The target was citrate lyase acyl carrier protein from Nitrobacter.

Target sequence: MSSWTLGARKPLQGDGLEIDITIDGGDPLTLDTLEAETLEAGLGKALAGIDNASGRISCVNAATQIIVAVDKVTVASLRYEKAERLRGHLKELLAGKGTEFSDSGAVEDQPHTSVP

Starting minibinder: KKIKLTITEKYLNEDGEKVKISILNLEYYDDDGEEYYPGAIFIDENGNPKASEKQLKKMLKIILQ

This is the structural model for those sequences.
């Protein structure tokens, strides 16, 4: 079970957005706009079964979960549903449609995953 | 409870170059047969985990509980 939070803020100089991601209550991972776009696209590819790496970000479909790694170090392992929500909220942040999102494991632990 | 560890190899497309990686996957089933997949991490060629301390602690906690 994984949780994440996602927040966006303007840098001091106003060049796009900086996006803070926390995984399982860990230290924030801060991405600039390009890295966030890379992560959004990478999650999409991995969810479609296409393992990928671009820049520092790798997204890998591990049969039941999406691995997200930075510099080849795993920082998240997300069930498909949570990875899809992270991707969707990344798209919203990048489109300027909000500044904070979260996905707690307690609320979405297994909403519809037990279908045989 | 049932716990299954598997190791798989995959090739990533990294800017037009194939890069081999290894994945340690943890699968967990409770006594009611409900399926839980608490995590997967990269590992190196020697089997050493390549994951943040938080992800490692999460995975170990589940294995040892």
């Amino acid at each position: 079970m994984s949780s994440w939070t996602l927040g966006a803020r303007k840098p001091l100089q106003g060049d796009g957005l900086e996006i803070d991601i926390t995984i399982d209550g860990g230290d924030p991972l801060t991405l600039d706009t390009l890295e966030a776009e890379t992560l959004e696209a990478g999650l999409g590819k991995a969810l479609a079964g296409i393992d990928n790496a671009s820049g520092r970000i790798s997204c890998v479909n591990a049969a039941t979960q999406i691995i997200v790694a930075v510099d080849k170090v795993t920082v998240a392992s997300l069930r498909y549903e949570k990875a899809e929500r992270l991707r969707g909220h990344l798209k919203e942040l990048l489109a300027g449609k909000g500044t904070e999102f979260s996905d707690s494991g307690a609320v979405e632990d297994q909403p519809h995953t037990s279908v045989p | 409870k049932k716990i299954k560890l598997t190791i798989t190899e995959k090739y990533l497309n990294e800017d037009g170059e194939k890069v081999k990686i290894s994945i340690l996957n943890l699968e967990y089933y409770d006594d009611d047969g409900e399926e839980y997949y608490p995590g997967a991490i990269f590992i190196d060629e020697n089997g050493n985990p390549k994951a943040s301390e938080k992800q490692l602690k999460k995975m170990l906690k589940i294995i040892l509980q």

Nothing here was measured: every structure and every effect on binding is a prediction.

## Mutant 1

We begin with E34D and F42W, using the starting design as the template. The binder's E34 had no steady contact, while F42 lay against the target's S58, V60, I67, A69 and K72. The result was a loss of predicted affinity. D34 reached the target's P111, but W42 lost V60 and I67, perhaps because the larger ring fitted this hydrophobic patch poorly.

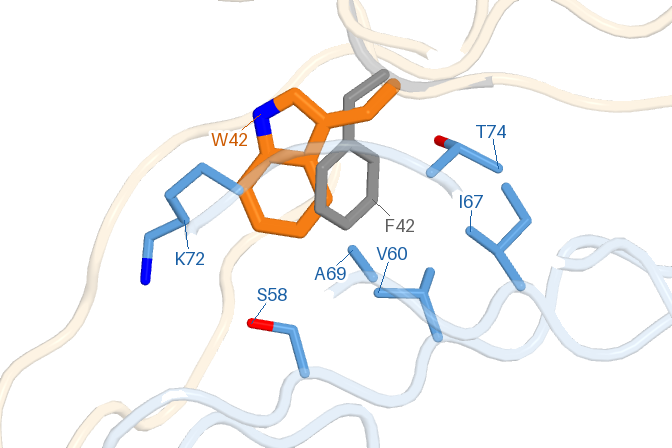
F42W beside the target's S58, V60, I67, A69, K72 and T74, with the old side chain gray, the new one orange and target residues blue. In every panel, a dashed line is a polar contact in that particular model; the text counts only contacts that most of the models share.

## Mutant 2

Next came K10W and Y37S. K10 had formed a salt bridge with the target's D51 and contacted V60 and N61; Y37 had rested on T64. This mutant fell far short of the template in predicted binding. No reliable pose emerged, so losing either the charge pair or the aromatic packing could have been responsible.

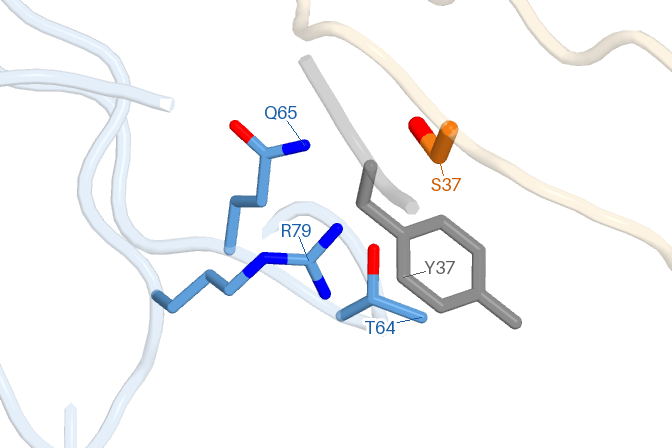
Y37S with the target's T64, Q65 and R79.

## Mutant 3

This mutant carried A40Y and F42M. A40 had sat against the target's I67, its backbone hydrogen-bonded to S77, and F42 had covered the neighboring hydrophobic patch. Predicted affinity dropped sharply. Y40 reached the target's A62, T64 and Q65 but lost the S77 bond, and M42 kept only a backbone bond to T74. The new contacts apparently could not offset those losses.

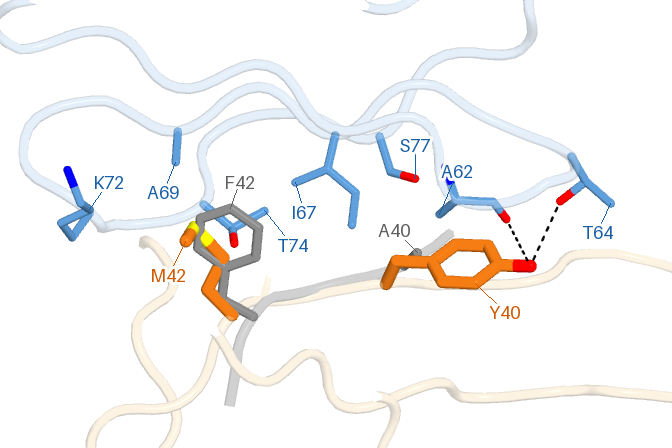
A40Y and F42M among the target's A62, T64, I67, A69, K72, T74 and S77.

## Mutant 4

The replacements were E35A and Y36F. E35 had no stable partner, and Y36 only grazed the target's D109 and Q110. In the prediction, the mutant was about equivalent to the template, which stayed. A35 brushed the target's P111 and F36 made no lasting contact, suggesting that neither the acid nor the hydroxyl had contributed much.

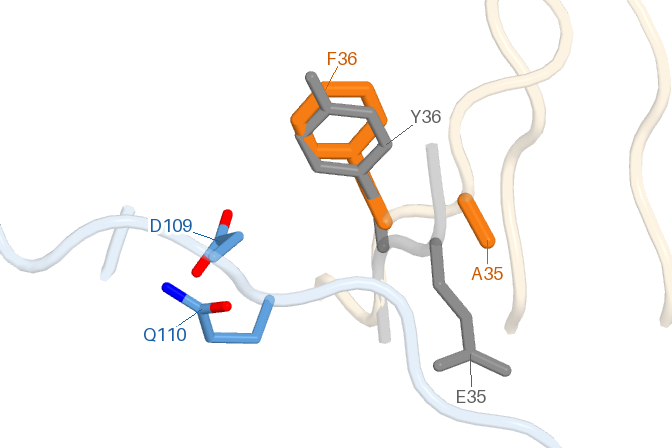
Y36F and E35A with the target's D109 and Q110.

## Mutant 5

Here P38D accompanied A40L. P38 had lightly touched the target's Q65, while A40 had engaged I67 and S77. Predicted affinity fell. D38 hydrogen-bonded to the target's T64 and Q65, but L40 made only glancing contacts and, like tyrosine, lost the S77 bond. A small residue may let this strand lie closer to the target.

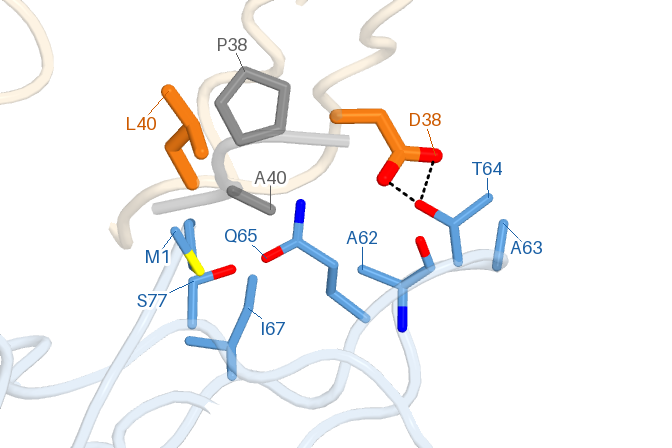
A40L and P38D near the target's T64, Q65, I67 and S77.

## Mutant 6

L12S was combined with Y37H. L12 had packed against the target's D51, A53 and V60, and Y37 against T64. The mutant underperformed the template in modelled binding. H37 preserved tyrosine's contacts, whereas S12 gained a bond to the target's N52 backbone but lost A53 and V60. The binder's K10 also left V60, so reduced hydrophobic cover seemed the likelier cause.

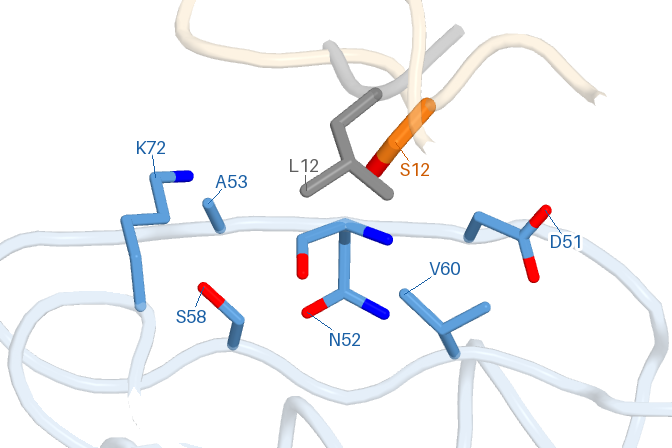
L12S with the target's D51, N52, A53 and V60.

## Mutant 7

Then came G39Y and A51W. G39 had skimmed the target's Q65 and S77, and the binder's A51 had skimmed V73 and T74. Computed affinity decreased greatly. Neither ring made more than slight contact, while the binder's A40 lost its bond to S77, and I41 and K50 gave up contacts with T74. The added bulk may have displaced the binder.

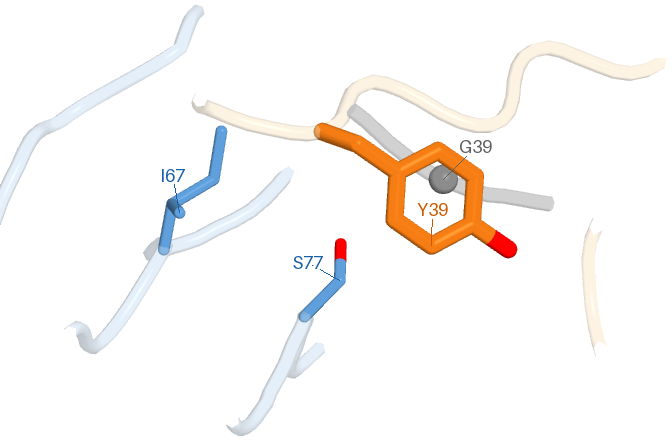
G39Y with the target's I67 and S77, the old binder laid onto the new pose.

## Mutant 8

This pair was F42Y and I43F. F42 had nestled among the target's V60, I67 and A69; I43 had no consistent contact. The mutant was predicted to be a severely compromised binder, and it had no dependable pose. A hydroxyl might suit that nonpolar patch badly, although I43F could also have disturbed the binder's fold.

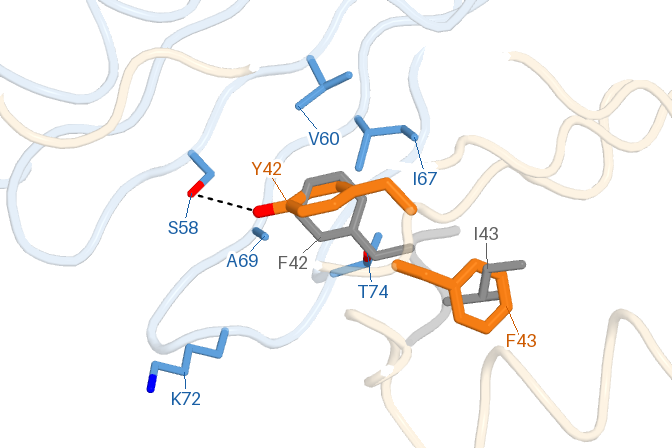
F42Y and I43F with the target's S58, V60, I67, A69, K72 and T74.

## Mutant 9

K10E, E14M, P38Q and Q55Y arrived together. K10 and E14 had formed salt bridges with the target's D51 and K72, respectively. P38 had grazed Q65, and Q55 had engaged D24, V75 and A76. The predicted loss of affinity was large, and the pose was unresolved. Putting an acid opposite D51 and removing K72's partner were plausible causes, though neither was isolated.

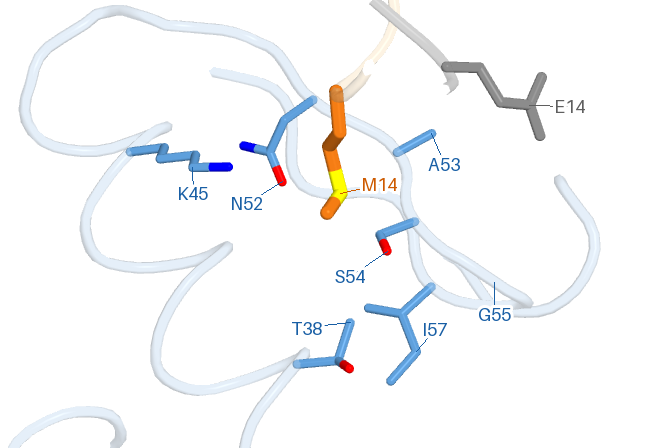
E14M near the target's N52, A53, S54 and G55, the mutant laid onto the template's pose.

## Mutant 10

The next replacements were I41N and K58D. I41 had leaned on the target's T74, while K58 had bonded to S2 and paired with D24. The mutant trailed the template badly in predicted binding. It could not be placed with confidence, but lost nonpolar packing and repulsion from D24 were both possible reasons.

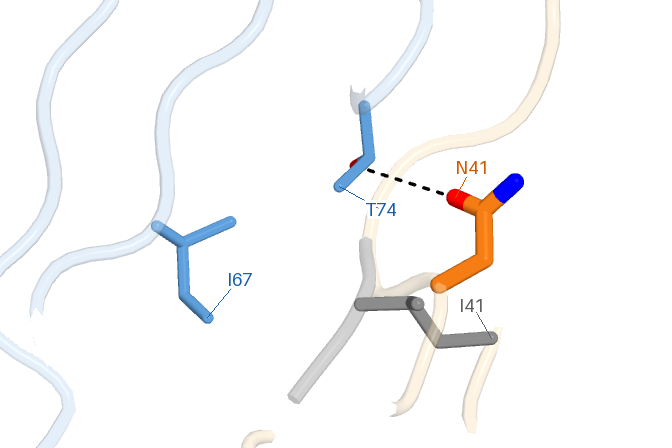
I41N with the target's I67 and T74.

## Mutant 11

N13F was paired with A51I. N13 had shared a backbone hydrogen bond with the target's A53, and the binder's A51 had lain lightly against V73 and T74. Expected affinity fell steeply. Without a trustworthy pose the cause stayed open, though this result, like that with A51W, was consistent with limited room at position 51.

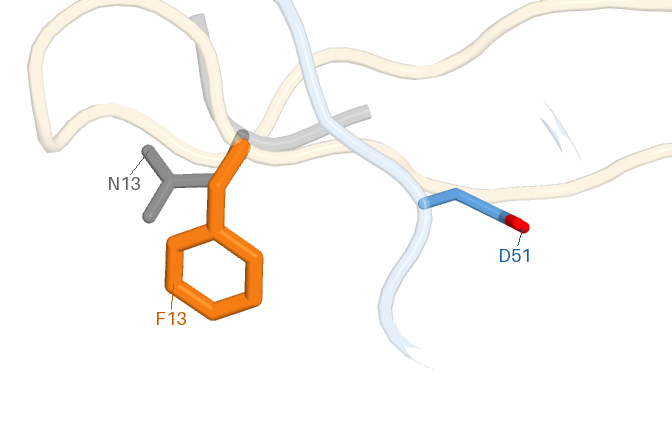
N13F with the target's D51.

## Mutant 12

Now take G39I and I63L. G39 had made only faint contact with the target's Q65 and S77, and I63 had no steady partner. The mutant was predicted to be an improved binder, and both replacements entered the template. Their own contacts were unchanged, but the binder's Y36 gained a backbone bond to the target's R79, and A40 packed against Q65. Isoleucine favors strands and may have steadied this one, though the leucine could also have helped.

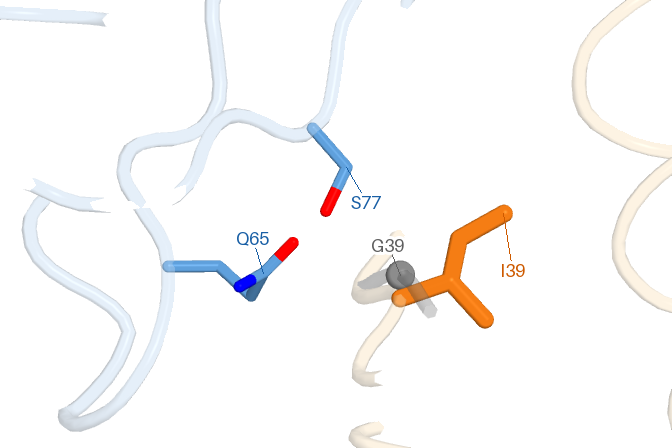
G39I with the target's Q65 and S77.

## Mutant 13

This mutant combined G33Y, P38D, K50I and K58R. G33 had no regular contact, and P38 now rested on the target's T64 and Q65. K50 had bonded through its backbone to T74, and K58 had engaged S2 and D24. Predicted affinity rose, and the whole set joined the template.

Y33 stayed clear of the target. D38 hydrogen-bonded to its Q65 and formed a salt bridge with R79, I50 added packing against V73, and R58 traded D24 for the backbone of S77. The new charge pair and nonpolar contact may both have helped. P38D's presence here also cast suspicion on A40L in mutant 5, although the backgrounds differed.

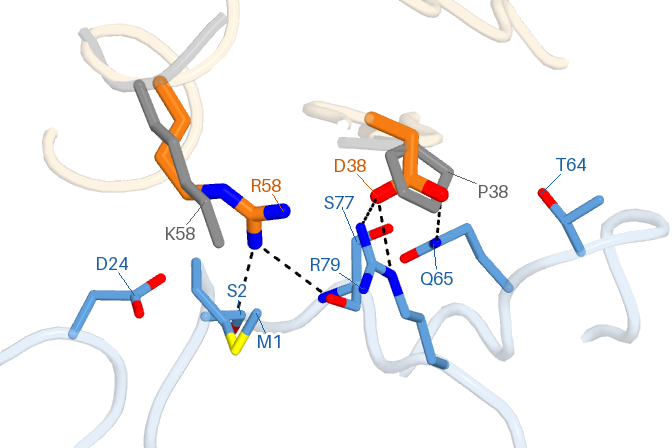
K58R and P38D with the target's S2, D24, T64, Q65, S77 and R79.

## Mutant 14

Next were N13W and Q55M. N13 by now only grazed the target's A53, while Q55 hydrogen-bonded to D24 and lay against V75 and A76. The mutant bound less well than the template in the model. W13 added nothing. M55 packed more widely but could not keep the D24 bond, and the binder's R58 lost its hydrogen bonds. Polar anchoring seemed more valuable here than extra packing.

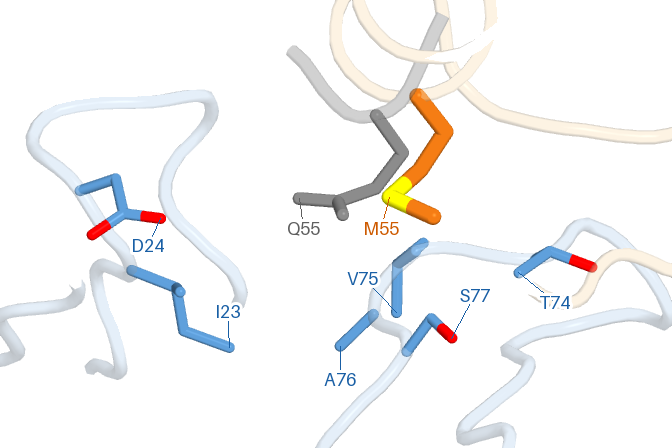
Q55M with the target's D24, T74, V75, A76 and S77.

## Mutant 15

I41T came with Q55N. I41 had packed against the target's T74, and Q55 had spanned D24, V75 and A76. Predicted affinity declined a great deal. T41 kept its packing and added a bond to T74, but N55 held only the V75 backbone, and the binder's R58 again lost its bonds. Asparagine may have been too short, though threonine could have shared the blame.

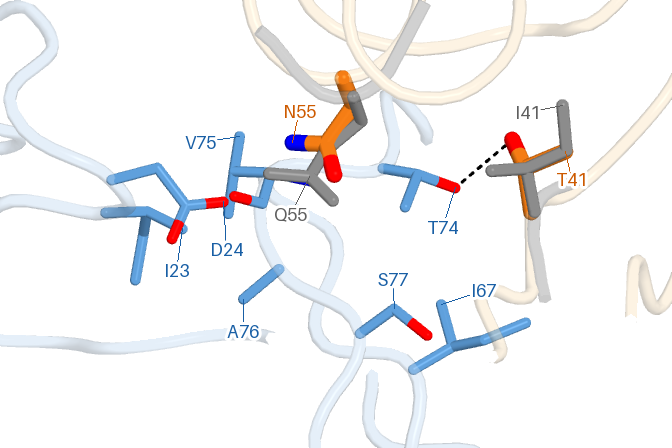
Q55N and I41T with the target's D24, T74, V75, A76 and S77.

## Mutant 16

Here the replacements were K1G and I41L. K1 had no persistent contact, and I41 had rested on the target's T74. The prediction was an improved binder, and both were carried forward. G1 remained free, L41 still packed against T74, and the binder's I23 lost contact with the target's A62. These contacts did not explain the gain.

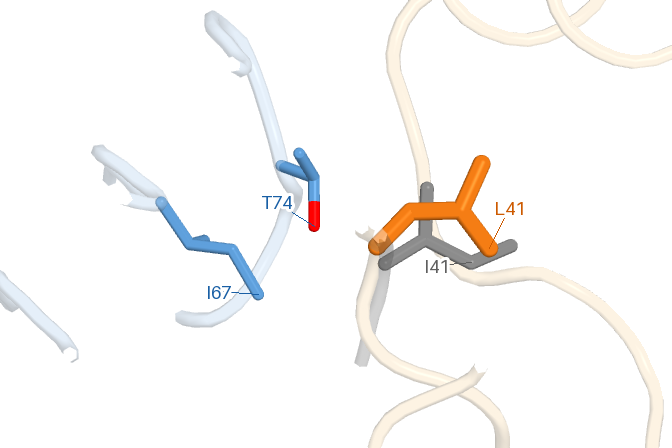
I41L with the target's I67 and T74.

## Mutant 17

This set was L12I, Y36F, I39M and R58M. L12 had touched the target's D51 and V60, Y36 had bonded through its backbone to R79, I39 had brushed Q65 and S77, and R58 had bonded to the S77 backbone. Computed affinity was lower. I12, F36 and M39 preserved their predecessors' contacts, while M58 exchanged the hydrogen bond for packing against the target's D24. That exchange was a possible cause, as was altered strand stability.

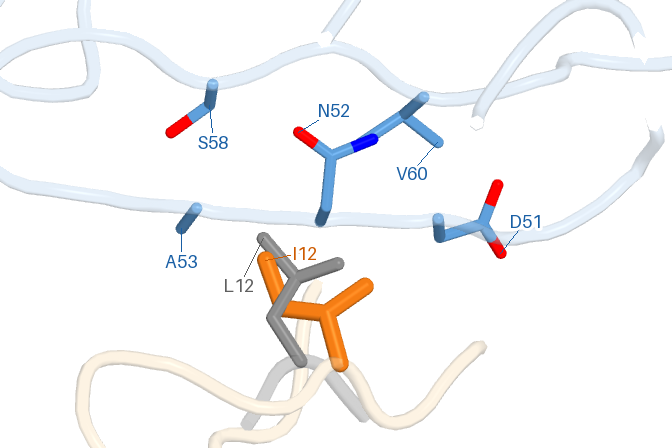
L12I with the target's D51, N52, A53, S58 and V60.

## Mutant 18

T8I was tested with L41I. T8 had no steady partner, and L41 lay against the target's T74. The mutant roughly matched the template in predicted binding and was not adopted. I41 retained T74, and I8 reached the target's A62, but the binder's N25 lost its bond there. Gains and losses may have cancelled, leaving no clear preference between leucine and isoleucine at 41.

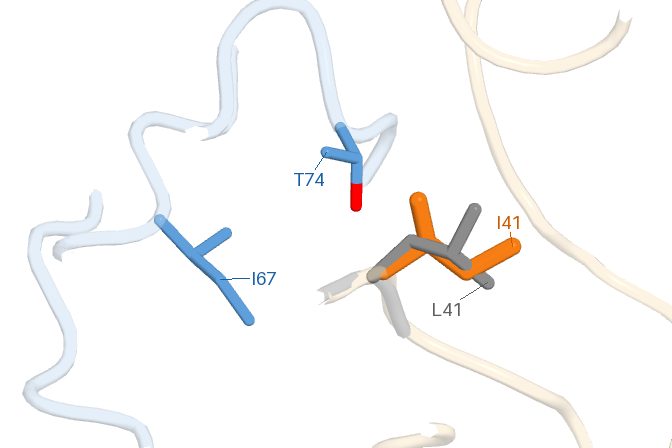
L41I with the target's I67 and T74.

## What the target wanted

The best design was mutant 16, carrying K1G, G33Y, P38D, G39I, I41L, K50I, K58R and I63L. It had a confidently modelled interface and was predicted to bind far better than the start.

Final sequence: GKIKLTITEKYLNEDGEKVKISILNLEYYDDDYEEYYDIALFIDENGNPIASEKQLKRMLKILLQ

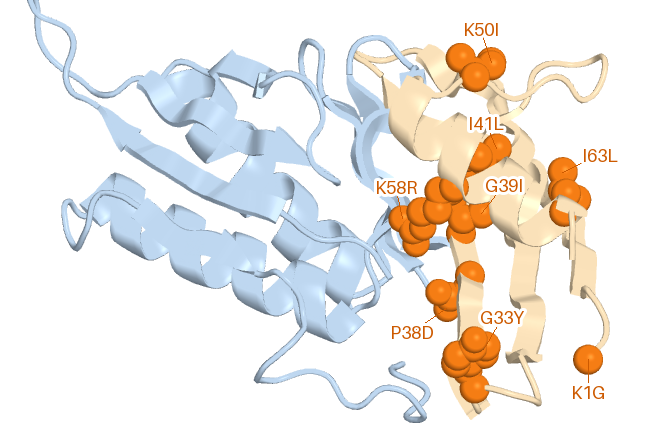
The final complex, with the target pale blue, the binder pale orange and side chains that differ from the start as orange spheres.

Because replacements always came in groups, the preference at any single position remained an inference. At the center, the predictions favored nonpolar cover for the target's V60, I67 and A69, supplied by the binder's F42 with L12, I21 and I23. They favored small alanines at binder positions 40 and 51, and aliphatic residues at 39, 41 and 50. Backbone bonds from the binder's F42, I50 and S52 held the target's T74.

Around that center, the predictions favored complementary polar groups: the binder's K10 opposite D51, E14 opposite K72, D38 opposite R79, Q55 reaching D24, and R58 donating a hydrogen bond to the S77 backbone.

They disfavored designs that replaced F42, added bulk at 40 or 51, put a polar residue at 12 or 41, lost the glutamine at 55, or placed acids at 10 or 58, facing the target's own aspartates.